Researcher: The surface this nanobody covers on its target, a PRC-barrel domain-containing protein, is largely loops, with exposed hydrophobic side chains flanked by acidic ones.

The target sequence is MIQMPPSGFGREILNRPILDGAGDTLGYLSDFIFDPRSGKVVSLLVLISEELDPALLPWPVKKGLLEVPVEEVAEISNAIRLHQ

The starting nanobody is QVQLVESGGGLVQPGGSLRLSCAASGSTSGISFRGWYRQAPGKQRELVAHISGGGSTNYADSVKGRFTISRDNAKNTVYLQMNSLKPEDTAVYYCNERTIRRSSGGRRSVDVYDSWGQGTQVTVSS

Modeller: Every structure here, and every verdict on whether binding rises, falls or holds, is computed rather than measured. Numbering runs sequentially along each chain, without an antibody scheme. Each variant is built on and compared with the template, the best design so far.

Researcher: The binder's Phe33 in CDR1 rests on target Pro58, and Val110 in CDR3 on target Leu52. Is F33V/V110I predicted to make it stickier?

Modeller: No, less sticky. No reliable pose emerges, so any reason is a guess, but valine may be too short to replace the ring against the proline.

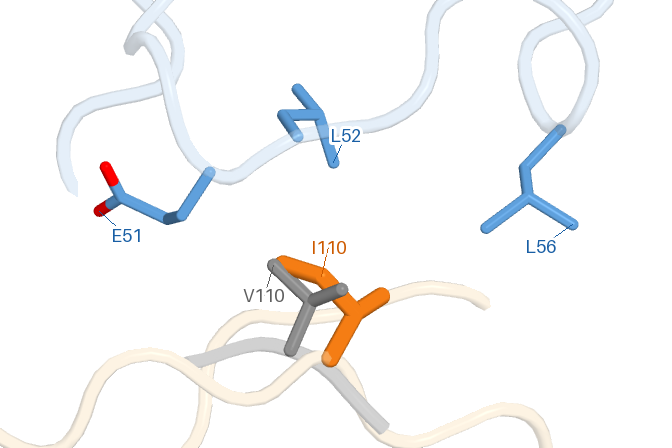
V110I near target Glu51, Leu52 and Leu56, with the old side chain gray, the new one orange and the target's residues blue. Here and below, any dashes link polar atoms that lie close in one sampled model; the text counts only contacts that most of the models share.

Researcher: Ile100 in CDR3 lies against target Leu56 and Leu57. How does predicted binding shift with I100V?

Modeller: Upward, so this becomes the template. Valine touches the same leucines. The contacts don't explain the gain, though the smaller side chain may fit more easily.

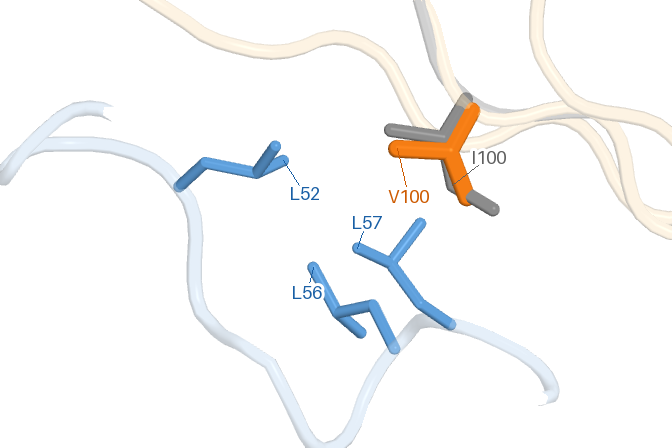
I100V beside target Leu52, Leu56 and Leu57.

Researcher: In CDR1, Ser29 grazes target Ala22 and Gln84, while Ile31 contacts target Asp20, Leu57, Pro58 and Trp59. Is modelled binding preserved, improved or reduced following S29P/I31T?

Modeller: Improved, and both are carried forward. Pro29 settles against target Ala22, and the binder's Gly30 gains a backbone hydrogen bond with target Gly21. Thr31 loses target Asp20, and the binder's Arg102 loses target Asp24. Proline may brace the loop, though neither substitution is isolated.

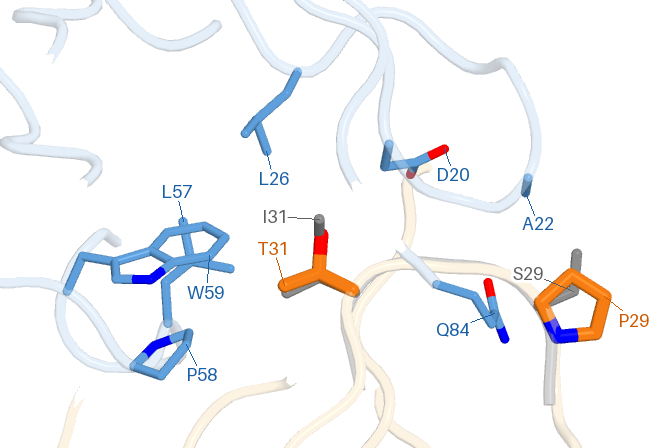
S29P/I31T with target Asp20, Ala22 and Leu57 to Trp59.

Researcher: Pro29 now sits on target Ala22, and Thr31 on target Leu57 to Trp59. Is binding expected to be enhanced by P29Y/T31I?

Modeller: No, diminished. Ile31 regains target Asp20, but Tyr29 only brushes target Ala22 and Gln84. Losing the proline's close fit may be the cost.

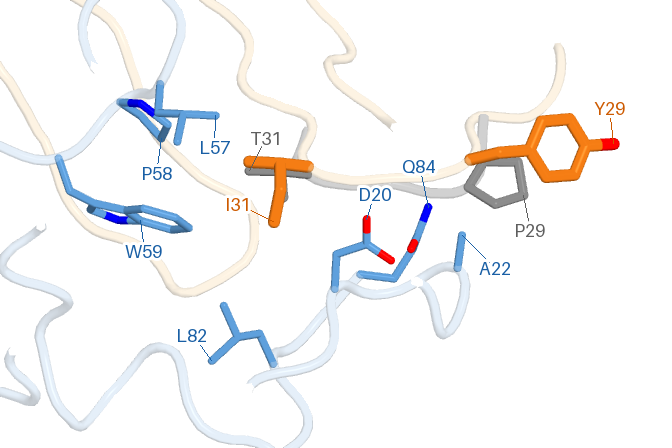
P29Y/T31I with target Asp20, Ala22, Trp59 and Gln84.

Researcher: Phe33 covers target Leu57 and Pro58, and Gly53 in CDR2 skims target Glu72 and Gln84. Does F33L/G53Y make the binder stickier in the model?

Modeller: No, less sticky. Tyr53 reaches target His83 and Gln84, and the binder's Ser27 hydrogen-bonds to that glutamine. But Leu33 loses target Leu57, and the binder's His50 leaves target Pro58. Thinner hydrophobic packing probably outweighs the additions.

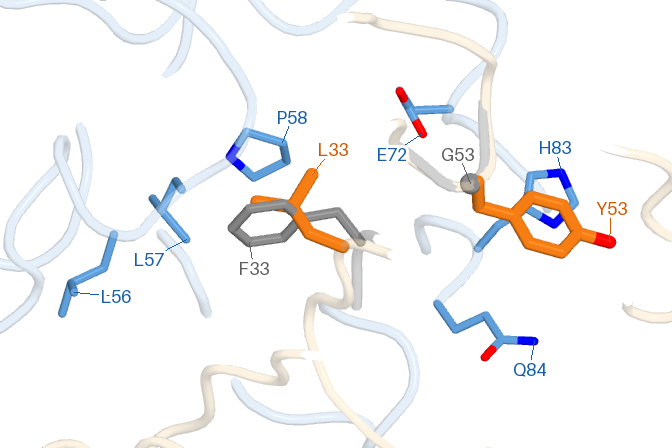
F33L/G53Y with target Leu57, Pro58, His83 and Gln84.

Researcher: In CDR3, Arg98 lightly touches target Leu56 and Val112 packs against it. Which way does predicted binding move with R98Y/V112I?

Modeller: Sharply downward, with no dependable pose. The extra bulk might crowd that leucine or disturb the binder's loop.

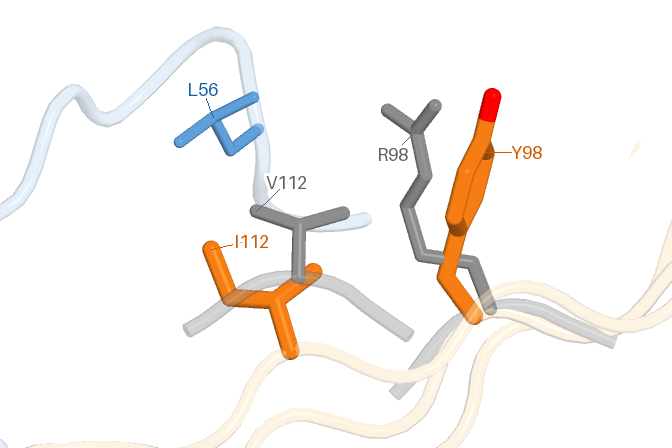
R98Y/V112I laid onto the earlier design's pose, beside target Leu56.

Researcher: The backbone of Gly30 hydrogen-bonds to target Gly21 and Gln84, and that of Gly54 in CDR2 to target Glu72. Does G30D/G54P preserve, improve or reduce computed binding?

Modeller: It reduces it greatly, and the pose is uncertain. Proline has no backbone NH to donate, and aspartate brings negative charge near target Asp20. Either could be responsible.

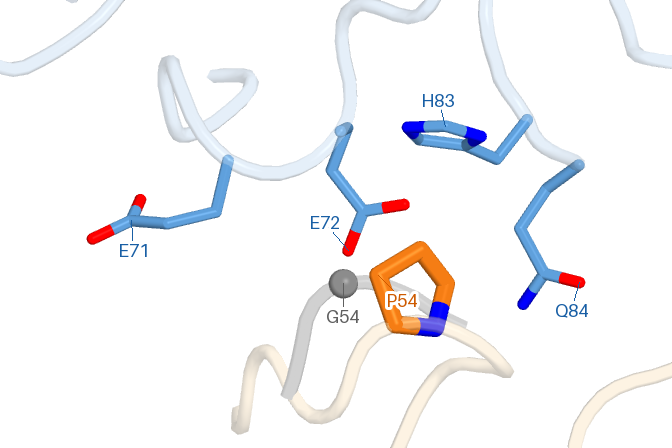
G54P near target Glu71, Glu72, His83 and Gln84.

Researcher: Pro29 contacts target Ala22, and Arg108 in CDR3 lies along target Glu51. Does P29N/R108Y enhance predicted binding?

Modeller: No, it is much diminished. Asn29 still meets target Ala22, but the binder's Gly30 loses its bond to target Gly21, and Tyr108 scarcely reaches the glutamate. A looser CDR1 and the lost positive charge may both matter.

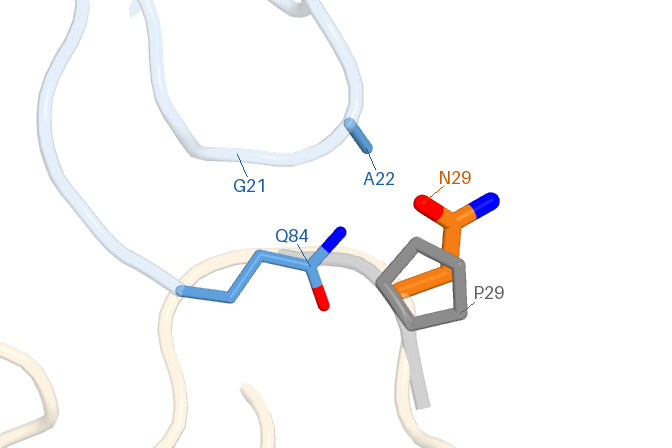
P29N near target Gly21, Ala22 and Gln84.

Researcher: Gly54 bonds through its backbone to target Glu72. Is G54Y alone expected to make the binder stickier?

Modeller: No, far less sticky, and the complex cannot be placed with confidence. This turn probably needs glycine's small size or its freedom to adopt unusual backbone angles.

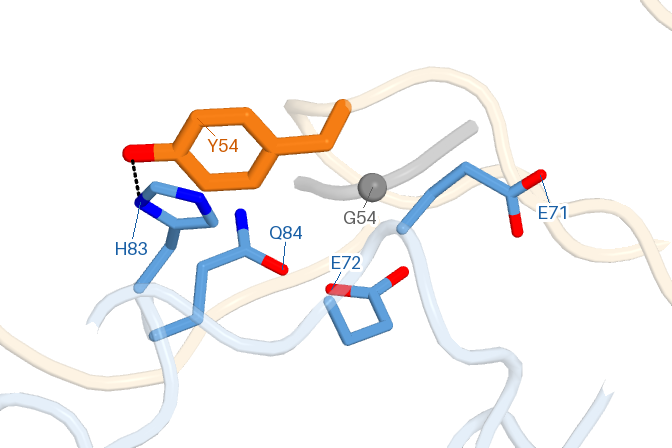
G54Y near target Glu71, Glu72, His83 and Gln84.

Researcher: Gly30 holds target Gly21 and Gln84, and Val112 touches target Leu56. How does modelled binding shift, if at all, with G30R/V112P?

Modeller: Steeply downward, again without a trustworthy pose. Arginine may not fit where the backbones meet, and proline could distort CDR3.

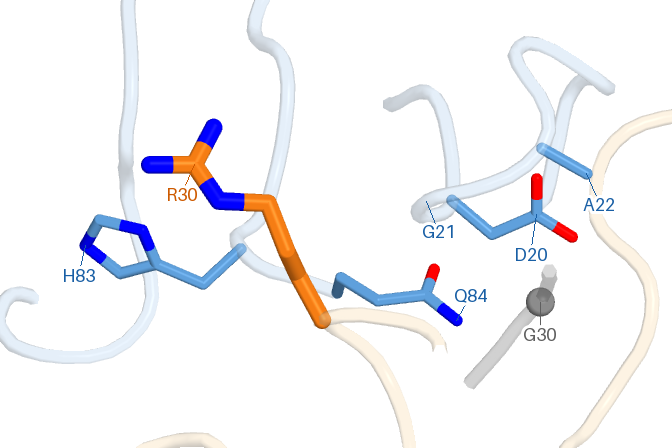
G30R laid onto the earlier design's pose, near target Asp20, Gly21 and Gln84.

Researcher: Ser52 in CDR2 touches target Pro58 and hydrogen-bonds to target Glu72, and Gly30 has those same backbone bonds. Is predicted binding preserved, improved or reduced following G30H/S52G?

Modeller: Greatly reduced, with no clear pose. Replacing Gly30 is a recurring suspect, though glycine at 52 could also slacken CDR2.

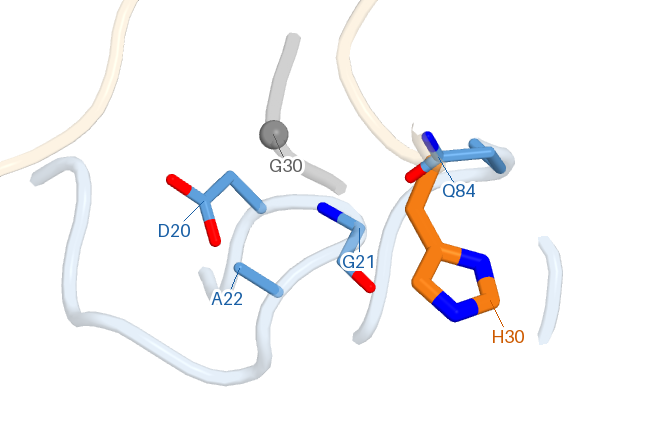
G30H laid onto the earlier design's pose, near target Gly21, Ala22 and Gln84.

Researcher: Phe33 lies over target Leu57 and Pro58, and Ser52 meets target Pro58 and Glu72. Is computed binding enhanced by F33Y/S52A?

Modeller: Yes, enhanced, and both join the template. Tyr33 keeps the ring's packing and hydrogen-bonds to the backbone of target Leu56. Ala52 trades the serine's contacts for target Trp59. The binder's His50, Gly55 and Ser56 gain hydrogen bonds to the target's Pro58 backbone, Glu72 and Trp59, respectively. CDR2 seems to seat better, though the credit can't be divided.

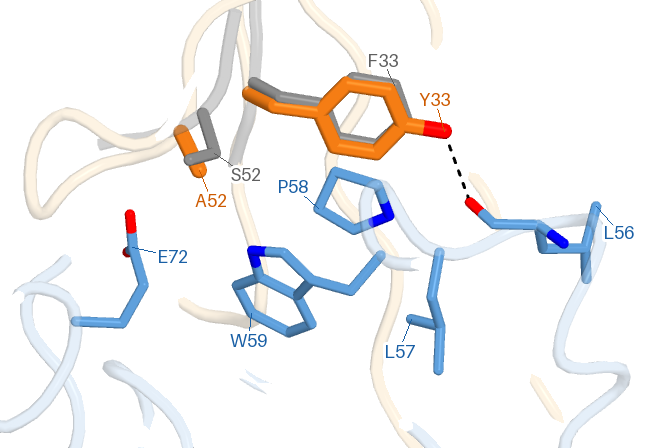
F33Y/S52A with target Leu56 to Trp59 and Glu72.

Researcher: Gly55 now has that backbone bond to target Glu72. Arg102 in CDR3 forms a salt bridge with target Glu51, hydrogen-bonds to target Ser49 and the Thr25 backbone, and touches target Leu52. Is G55D/R102K predicted to be stickier?

Modeller: No, much less sticky. Lys102 retains only the glutamate, presumably because an amine cannot span several partners as arginine's guanidinium does. Asp55 loses the backbone bond and may repel target Glu72.

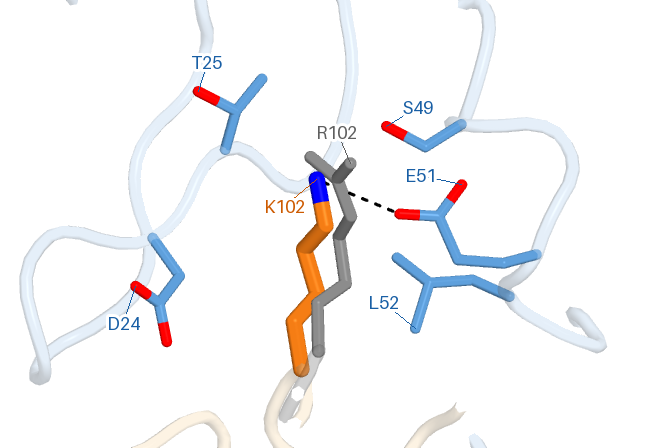
R102K with target Thr25, Ser49, Glu51 and Leu52.

Researcher: In CDR1, the Thr28 backbone bonds to target Gln84, and Thr31 touches target Leu57 and Trp59. How does expected binding shift with T28I/T31I?

Modeller: Upward, giving a new template. Ile28 keeps the backbone bond, and Ile31 adds target Asp20 and Pro58, although the binder's His50 loses its hydrogen bond. Fuller hydrophobic packing may help. This also suggests that Tyr29 was the trouble in P29Y/T31I, though the templates differ.

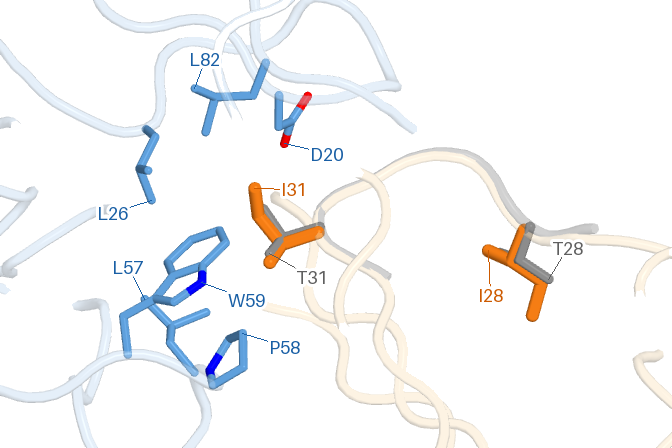
T28I/T31I with target Asp20, Leu26, Leu57 to Trp59 and Leu82.

Researcher: His50 in CDR2 rests on target Pro58, and Gly54 bonds to target Glu72. Does H50I/G54R preserve, improve or reduce modelled binding?

Modeller: It reduces it heavily. Ile50 keeps the proline contact, while Arg54 keeps the backbone bond and reaches target Glu71 and His83. However, the binder's Gly30 and Ser32 lose their bonds to target Gly21 and Gln84, and its Ala52 slides from target Trp59 to Pro58. The added bulk may push the binder out of register.

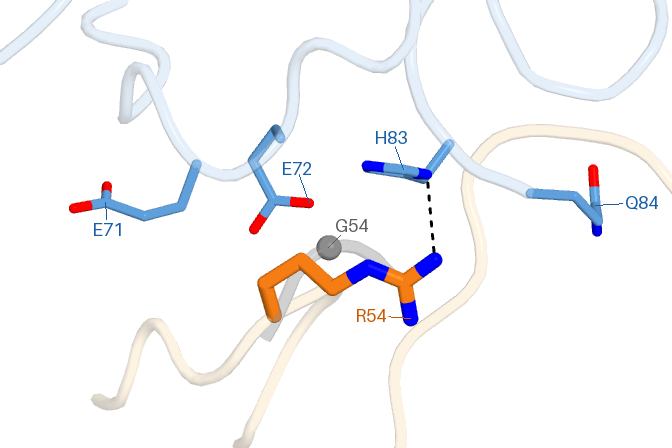
G54R with target Glu71, Glu72, His83 and Gln84.

Researcher: His50 touches target Pro58, and Ala52 target Trp59. Is predicted binding enhanced by H50W/A52K?

Modeller: No, strongly diminished. Both contacts persist, and Lys52 adds a salt bridge to target Glu72 and a hydrogen bond to the target's His83 backbone. The contacts don't account for the drop, though crowding or burying a charge might.

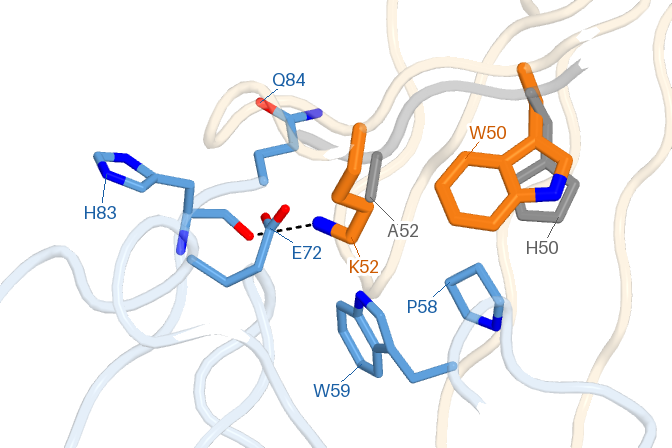
H50W/A52K with target Pro58, Trp59, Glu72 and His83.

Researcher: Gly30 bonds to target Gly21 and Gln84, while Arg108 now just grazes target Glu51. Does G30N/R108L make the binder stickier in the model?

Modeller: No, far less sticky. Leu108 packs against the glutamate, and the binder's Pro29 gains a backbone bond with target Ala22. But Asn30 loses the glycine's bonds, the binder's Ile28 and Ser32 release target Gln84, and its Ile31 leaves target Pro58. A side chain at 30 seems to displace CDR1.

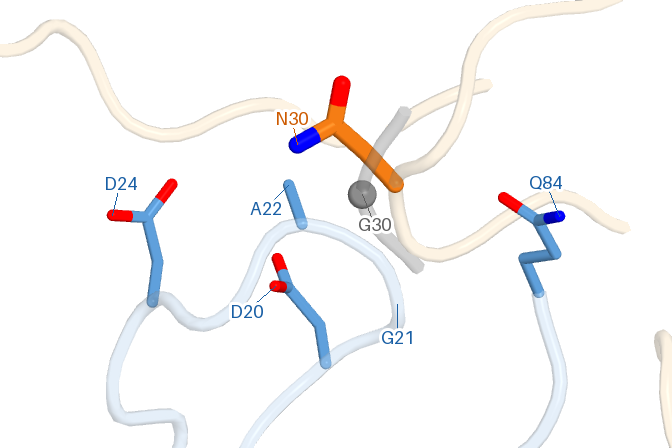
G30N near target Asp20, Gly21, Ala22, Asp24 and Gln84.

Researcher: Which design is best overall?

Modeller: The template carrying T28I/S29P/F33Y/S52A/I100V, with Ile31 restored. It is predicted to bind far better than the start, and its modelled interface is confident.

Its sequence is QVQLVESGGGLVQPGGSLRLSCAASGSIPGISYRGWYRQAPGKQRELVAHIAGGGSTNYADSVKGRFTISRDNAKNTVYLQMNSLKPEDTAVYYCNERTVRRSSGGRRSVDVYDSWGQGTQVTVSS

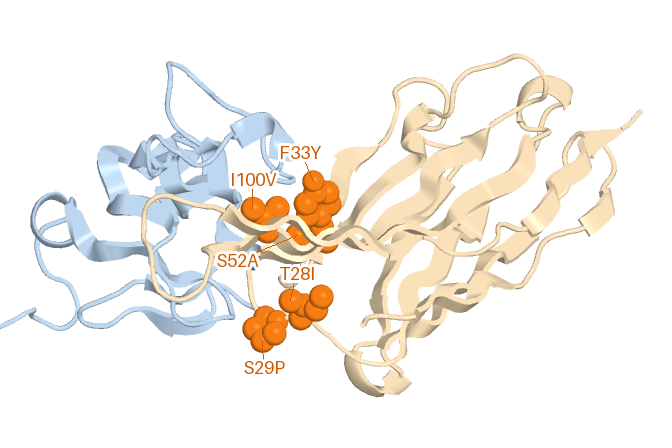
The final complex, with the target pale blue, the binder pale orange and side chains that differ from the start as orange spheres.

Researcher: What does this target want from a binder?

Modeller: The predictions favor close hydrophobic cover of the target's Leu56 to Trp59, supplied by the binder's Ile31, Tyr33, His50, Ala52, Val100 and Val112, with tyrosine also bonding to the target backbone. In CDR1 they favor Ile28, a rigid Pro29 and Gly30, in a loop that hydrogen-bonds to target Gly21 and Gln84. They also favor Gly54, Gly55 and Ser56 around target Glu72, and Arg102 linking target Thr25, Ser49 and Glu51.

They argue against replacing those glycines, putting aliphatic residues at 33, crowding 50 and 52, or removing CDR3 arginines. Most of that evidence comes from paired substitutions, with only I100V and G54Y standing alone. Overall, the predictions favor a snug fit that keeps the backbone hydrogen bonds over larger side chains that add contacts.